The target is the cytotoxic translational repressor of a toxin-antitoxin stability system from Halanaeroarchaeum sulfurireducens.

Target sequence: MNFEKHIYHQLYLLVIDGTQSMADIEFTDKARAQLNELEDETSERILNKLKEVQDWPGHYLERLQGYPFYKIRVGDYRVIVDWEKEEKAIYVHNVGHRRNVYK

Starting nanobody, numbered sequentially along the chain: QVQLVQSGGGLVQAGGSLRLSCAASVRISLFRFMGWYRQAPGKQRELVADIFYNGIKFYADSGKGRFTISRDNAKNTVYLQMNRLKPEDTAVYYCHASGLQGRGEPAWGQGTQVTVSS

All structures and binding outcomes here are computed predictions, and none has been measured.

## Ile56Tyr

The binder's Ile56, in CDR2, rests against the target's Ile25, Phe27 and Leu50. Is Ile56Tyr predicted to outperform the starting design? No, it underperforms badly, and the complex can no longer be modelled reliably. A bulky ring probably fits this hydrophobic patch poorly. The starting sequence remains the working design.

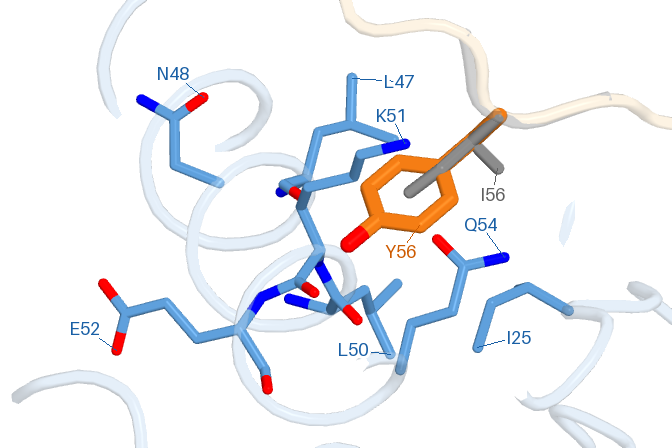
Ile56Tyr laid onto the earlier pose near target Ile25, Leu50 and Lys51, with the old side chain gray, the new one orange and target residues blue. Throughout, dashed lines are the polar contacts of just the one model drawn; the discussion ignores those that don't recur across predictions.

## Ile56Glu/Tyr59Leu

This variant changes the same isoleucine along with CDR2's Tyr59, which has no lasting target contact. Would Ile56Glu/Tyr59Leu bind any differently? Yes, far more weakly in the prediction, with no dependable placement. Burying a charge among hydrophobic residues is a plausible cost, though the changes cannot be separated.

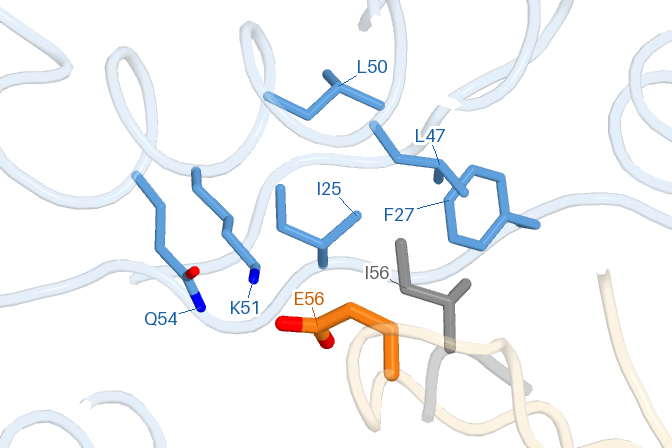
Ile56Glu near the target's Ile25, Phe27 and Leu50.

## Phe58Tyr/Gln101Leu

CDR2's Phe58 lies against target Phe27 and Arg32, while CDR3's Gln101 hydrogen-bonds to target Glu44. Does Phe58Tyr/Gln101Leu help or hurt? It hurts predicted binding severely, leaving the docking uncertain. The added hydroxyl may be unwelcome, and leucine's side chain cannot hydrogen-bond, so either could be responsible.

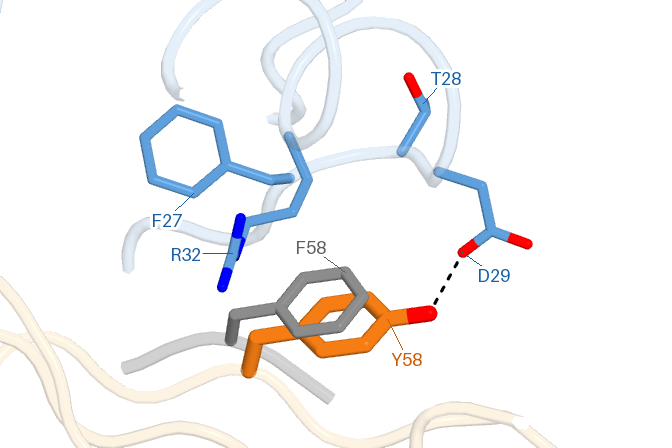
Phe58Tyr near the target's Phe27, Asp29 and Arg32.

## Phe52Val/Asn54Leu

In CDR2, Phe52 contacts target Arg32, Leu35 and Leu47, and Asn54 hydrogen-bonds with target Leu47's backbone and, through its own backbone, with Lys51. Can Phe52Val/Asn54Leu out-bind the working design? No, it is predicted to fall far short, without a clear binding position. Losing the ring, the amide or both could explain it.

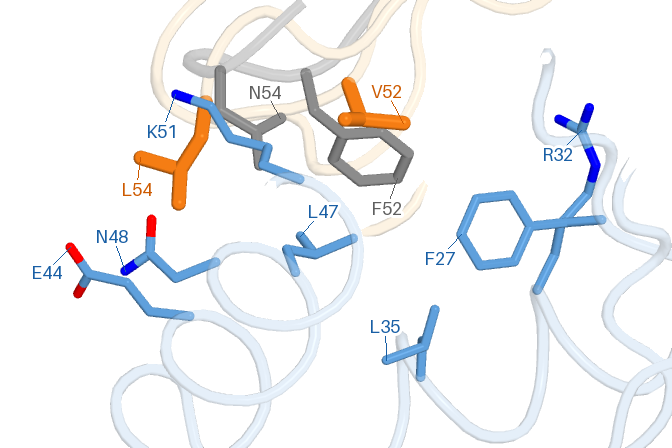
Phe52Val/Asn54Leu near the target's Arg32, Leu35, Leu47 and Lys51.

## Phe52Ile/Tyr59Trp

Here the binder's Phe52, with those same contacts, changes together with the non-contacting Tyr59. Does Phe52Ile/Tyr59Trp increase or decrease binding? Computed binding decreases sharply, and no trustworthy complex emerges. Position 52 is the likelier cause because it touches the target, but this pair cannot establish that.

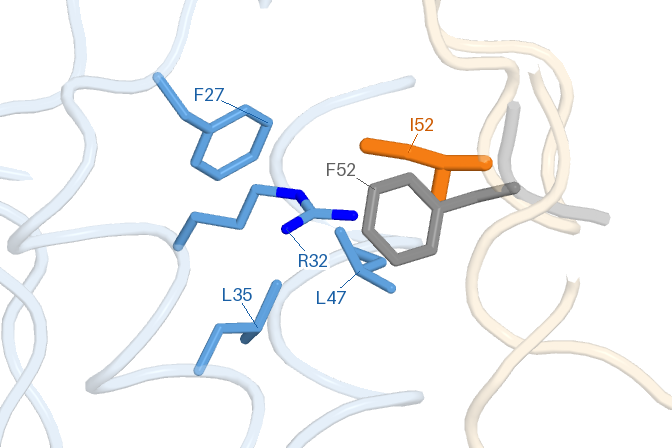
Phe52Ile near the target's Arg32, Leu35 and Leu47.

## Tyr53Asn/Gln101Tyr

CDR2's Tyr53 leans on target Glu44 and Leu47 and hydrogen-bonds to Asn48 and the Glu44 backbone. Binder Gln101 also bonds to Glu44. Would you expect Tyr53Asn/Gln101Tyr to loosen the hold? Yes, the modelled hold loosens greatly and the arrangement becomes doubtful. Asparagine may cover too little of the helix, although the change at 101 could also contribute.

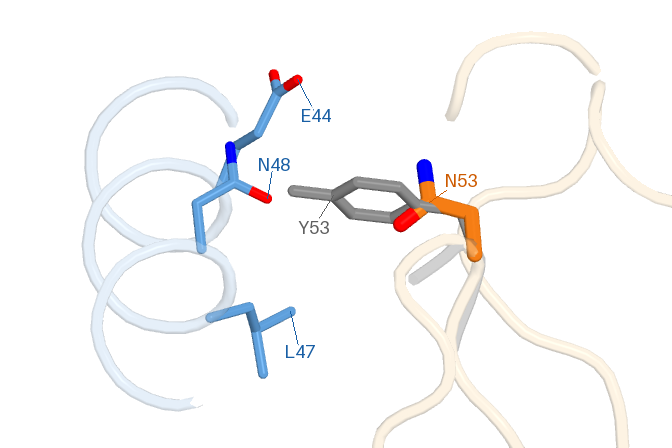
Tyr53Asn near the target's Glu44, Leu47 and Asn48.

## Phe52Ile

Now the binder's ring against target Arg32, Leu35 and Leu47 is replaced on its own. Does Phe52Ile outperform the working design? No, it is predicted to do far worse, again without a settled position. This change alone is enough for a large loss, suggesting that hydrophobicity cannot substitute for the ring's shape.

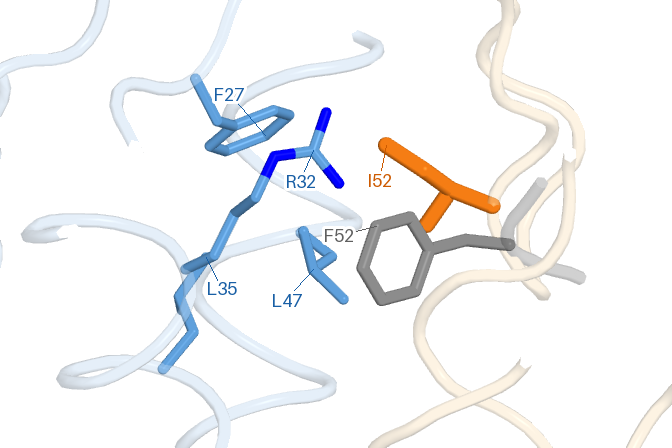
Phe52Ile beside the target's Phe27, Arg32, Leu35 and Leu47.

## Phe58Met

Binder Phe58 covers target Phe27 and Arg32. Would Phe58Met alter binding? Yes, it is expected to be much weaker, and the docking is unreliable. Flexible methionine probably cannot replace a flat face against an aromatic ring and an arginine.

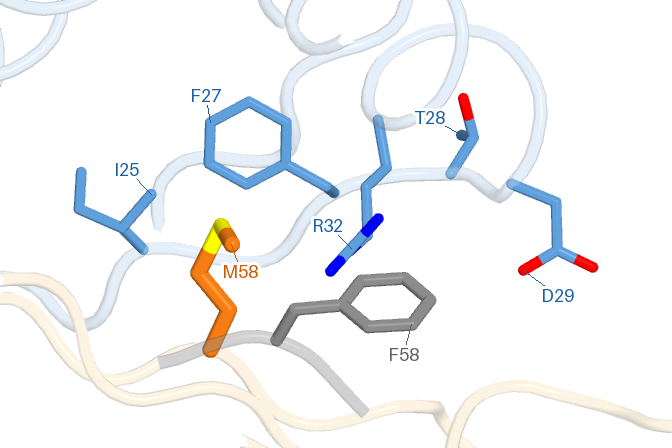
Phe58Met near the target's Phe27 and Arg32.

## Asp50Tyr/Gln101Lys

CDR2's Asp50 forms a salt bridge with target Arg32, and binder Gln101 bonds to target Glu44. Does Asp50Tyr/Gln101Lys help or hurt? It hurts the prediction badly, leaving no convincing complex. Losing the arginine's charge partner may outweigh anything lysine offers near Glu44, but neither change is tested alone.

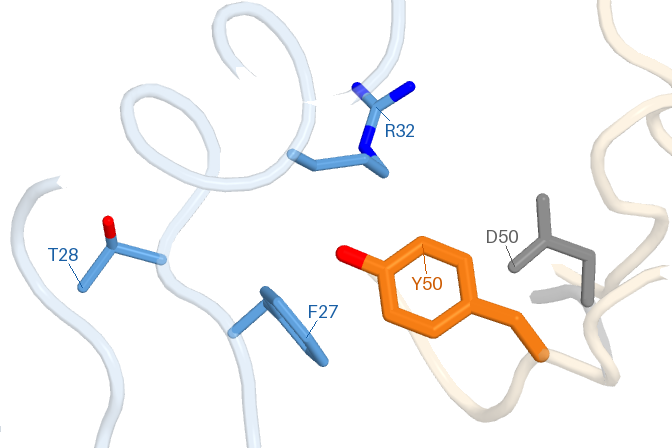
Asp50Tyr near the target's Phe27, Thr28 and Arg32.

## Phe52Trp

Binder Phe52, against target Arg32, Leu35 and Leu47, becomes a larger aromatic. Can Phe52Trp out-bind the working design? No, it falls far short computationally and cannot be placed with assurance. Since isoleucine also fares poorly, the site seems to require phenylalanine's size and shape.

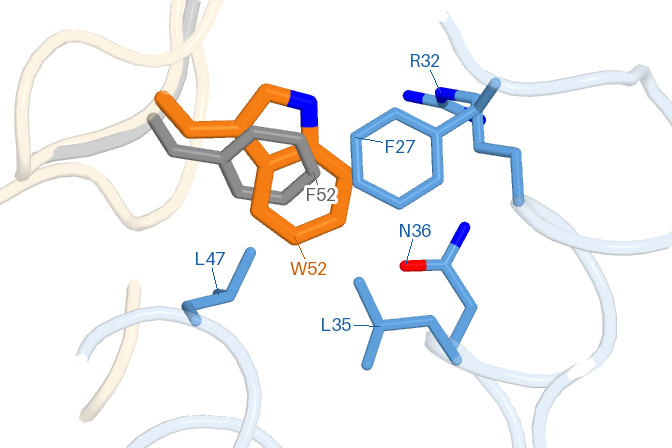
Phe52Trp near the target's Arg32, Leu35, Asn36 and Leu47.

## Arg32Glu

The binder's own Arg32, in CDR1, lies against target Asp40 in a salt bridge and hydrogen-bonds to Ser43. Does Arg32Glu raise or lower binding? Predicted binding drops steeply, and the orientation is unresolved. A negative charge here is probably repelled by the target's Asp40 and Glu44.

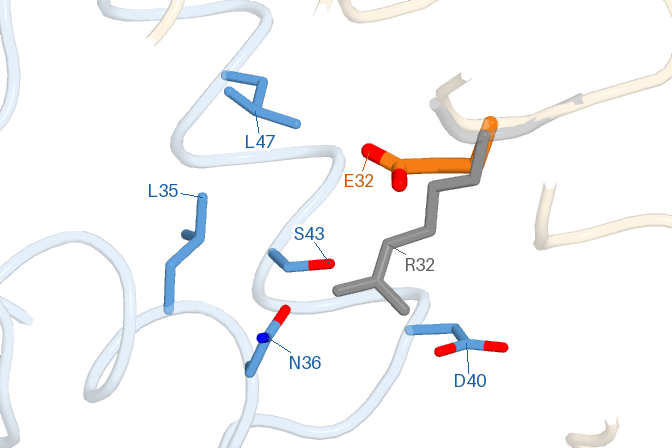
Arg32Glu laid onto the earlier pose near the target's Asn36, Asp40 and Ser43.

## Phe33Leu

CDR1's Phe33 only grazes target Arg32 and Asn36. Would you expect Phe33Leu to loosen the hold? Yes, the computed hold is far looser, with no credible docking. Such light contacts do not explain the loss, though the ring may support neighboring binder residues.

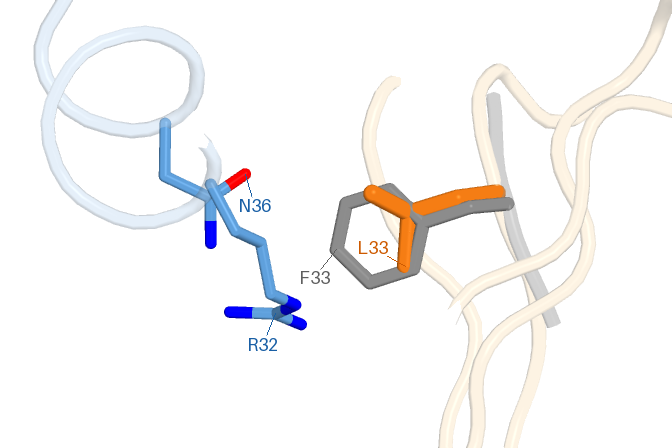
Phe33Leu near the target's Arg32 and Asn36.

## Arg32His/Tyr53Phe

Binder Arg32 engages target Asp40 and Ser43, while binder Tyr53 contacts target Glu44, Leu47 and Asn48. Does Arg32His/Tyr53Phe outperform the working design? Yes, by a large predicted margin, and it becomes the working design.

His32 gives up the salt bridge, keeps a hydrogen bond to Ser43 and nestles against Ser43 and Glu44. Phe53 loses tyrosine's hydrogen bonds but lies along Glu44, Leu47 and Asn48, and binder Ile56 now reaches target Lys51. Close fit against this helix may matter more than the lost polar bonds, though neither change can take the credit alone.

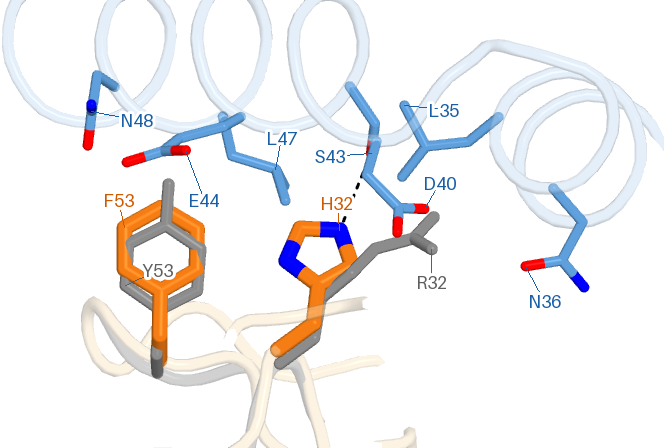
Arg32His/Tyr53Phe near the target's Asp40, Ser43, Glu44, Leu47 and Asn48.

## Ser29Asp/Leu100Arg

Neither CDR1's Ser29 nor CDR3's Leu100 touches the target consistently. Would Ser29Asp/Leu100Arg bind any differently? Yes, more strongly in the prediction, so both changes join the working design.

Arg100 forms a salt bridge with target Glu44, while binder Asp29 still has no regular contact. The new charge pair is the likely reason, although it is not tested separately.

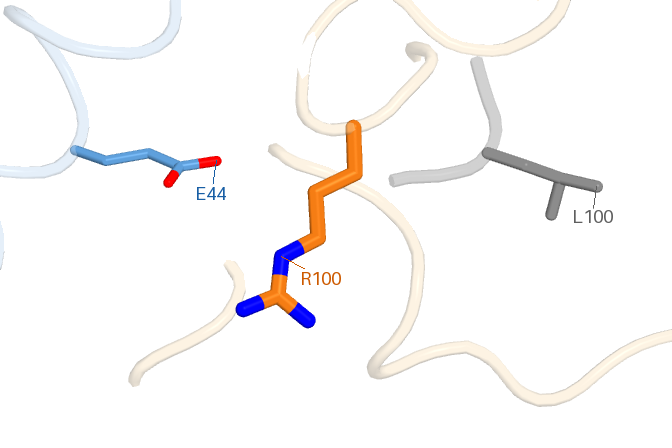
Leu100Arg near the target's Glu44, with the old binder laid onto the new pose.

## Ile56Leu

Binder Ile56 now touches target Ile25, Phe27, Leu47, Leu50 and Lys51. Does Ile56Leu help or hurt? It helps predicted binding and is carried forward.

Leu56 keeps Ile25, Leu47 and Lys51 but loses Phe27 and Leu50, and binder Phe52 loses target Leu35. These contacts do not explain the gain. Leucine may simply sit more comfortably while remaining aliphatic, unlike tyrosine or glutamate.

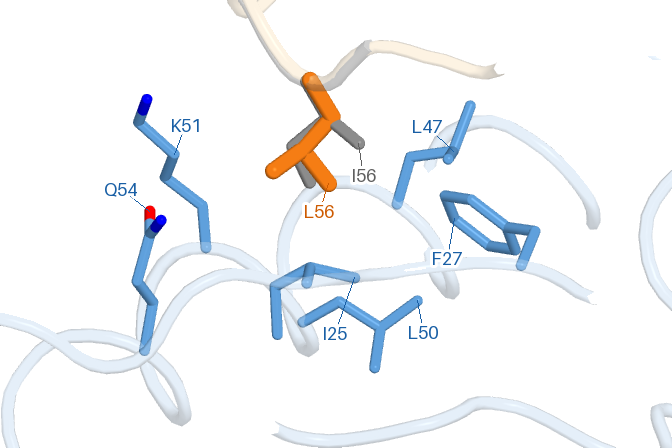
Ile56Leu near the target's Ile25, Leu47 and Lys51.

## Gly99Asn

CDR3's Gly99 just brushes target Asp40. Can Gly99Asn out-bind the working design? No, the two roughly tie in the prediction, and glycine stays. Asn99 also only skims Asp40, and the backbone of binder Gln101 gains a hydrogen bond to that aspartate, apparently with little net benefit.

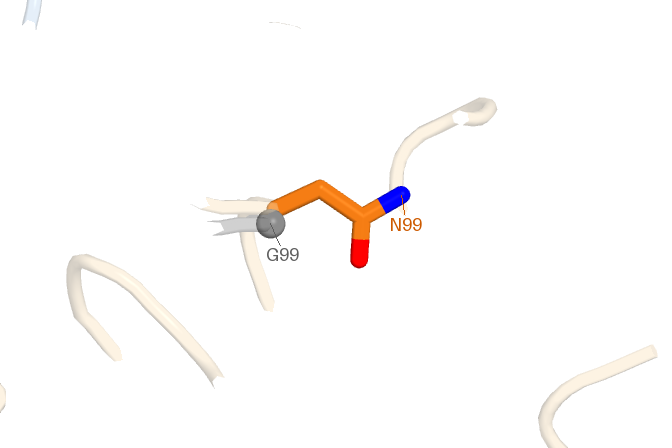
Gly99Asn, with no target residue close enough to draw.

## Ser98Gly

CDR3's Ser98 makes no sustained target contact. Does Ser98Gly increase or decrease binding? Computed binding is essentially unchanged, so serine stays. Glycine makes no lasting contact either, which probably explains the tie.

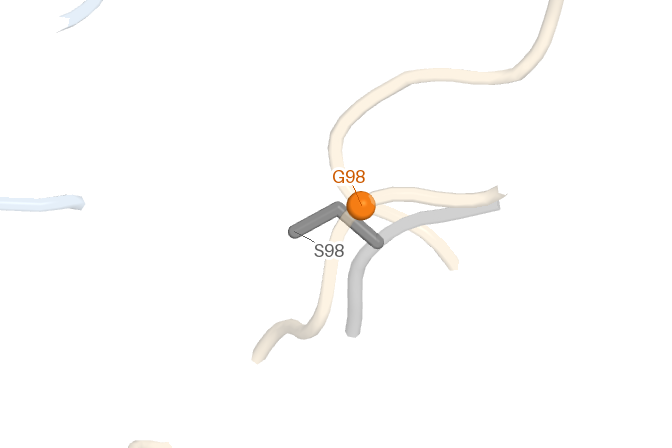
Ser98Gly, with no target residue near enough to show.

## What this target wants

The best design overall carries Ser29Asp/Arg32His/Tyr53Phe/Ile56Leu/Leu100Arg. It is predicted to bind far better than the start, with a confidently modelled interface.

Final sequence: QVQLVQSGGGLVQAGGSLRLSCAASVRIDLFHFMGWYRQAPGKQRELVADIFFNGLKFYADSGKGRFTISRDNAKNTVYLQMNRLKPEDTAVYYCHASGRQGRGEPAWGQGTQVTVSS

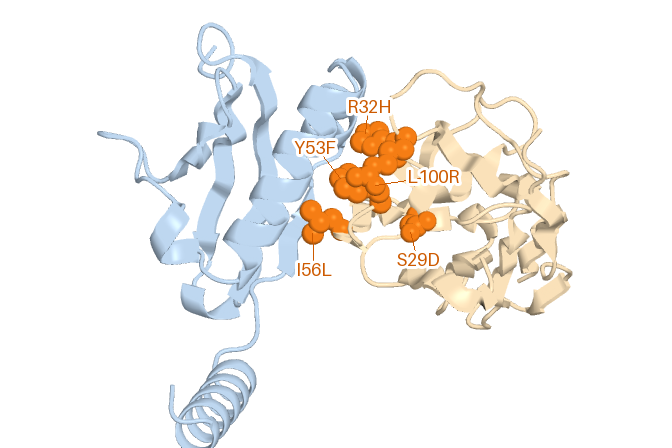
The final complex, with the target pale blue, the binder pale orange and the changed side chains as orange spheres.

The predictions favor a largely hydrophobic CDR2 face with polar partners around it. Binder Phe52 and Phe58 cover the target's Phe27 and Arg32, and that arginine also meets the binder's Asp50 and framework Leu47. Leucine is preferred at binder position 56, against target Ile25, Leu47 and Lys51.

Along the target helix from Ser43 to Lys51, the favored binder combines His32 with Phe53, retains Asn54's hydrogen bonds and offers Arg100 to target Glu44. The evidence for these residues, and for Asp50, comes from paired changes.

The predictions argue against isoleucine or tryptophan at binder position 52, methionine at 58, tyrosine at 56, glutamate at 32 and leucine at 33, each very costly on its own. The changes tried at 98 and 99 make little difference.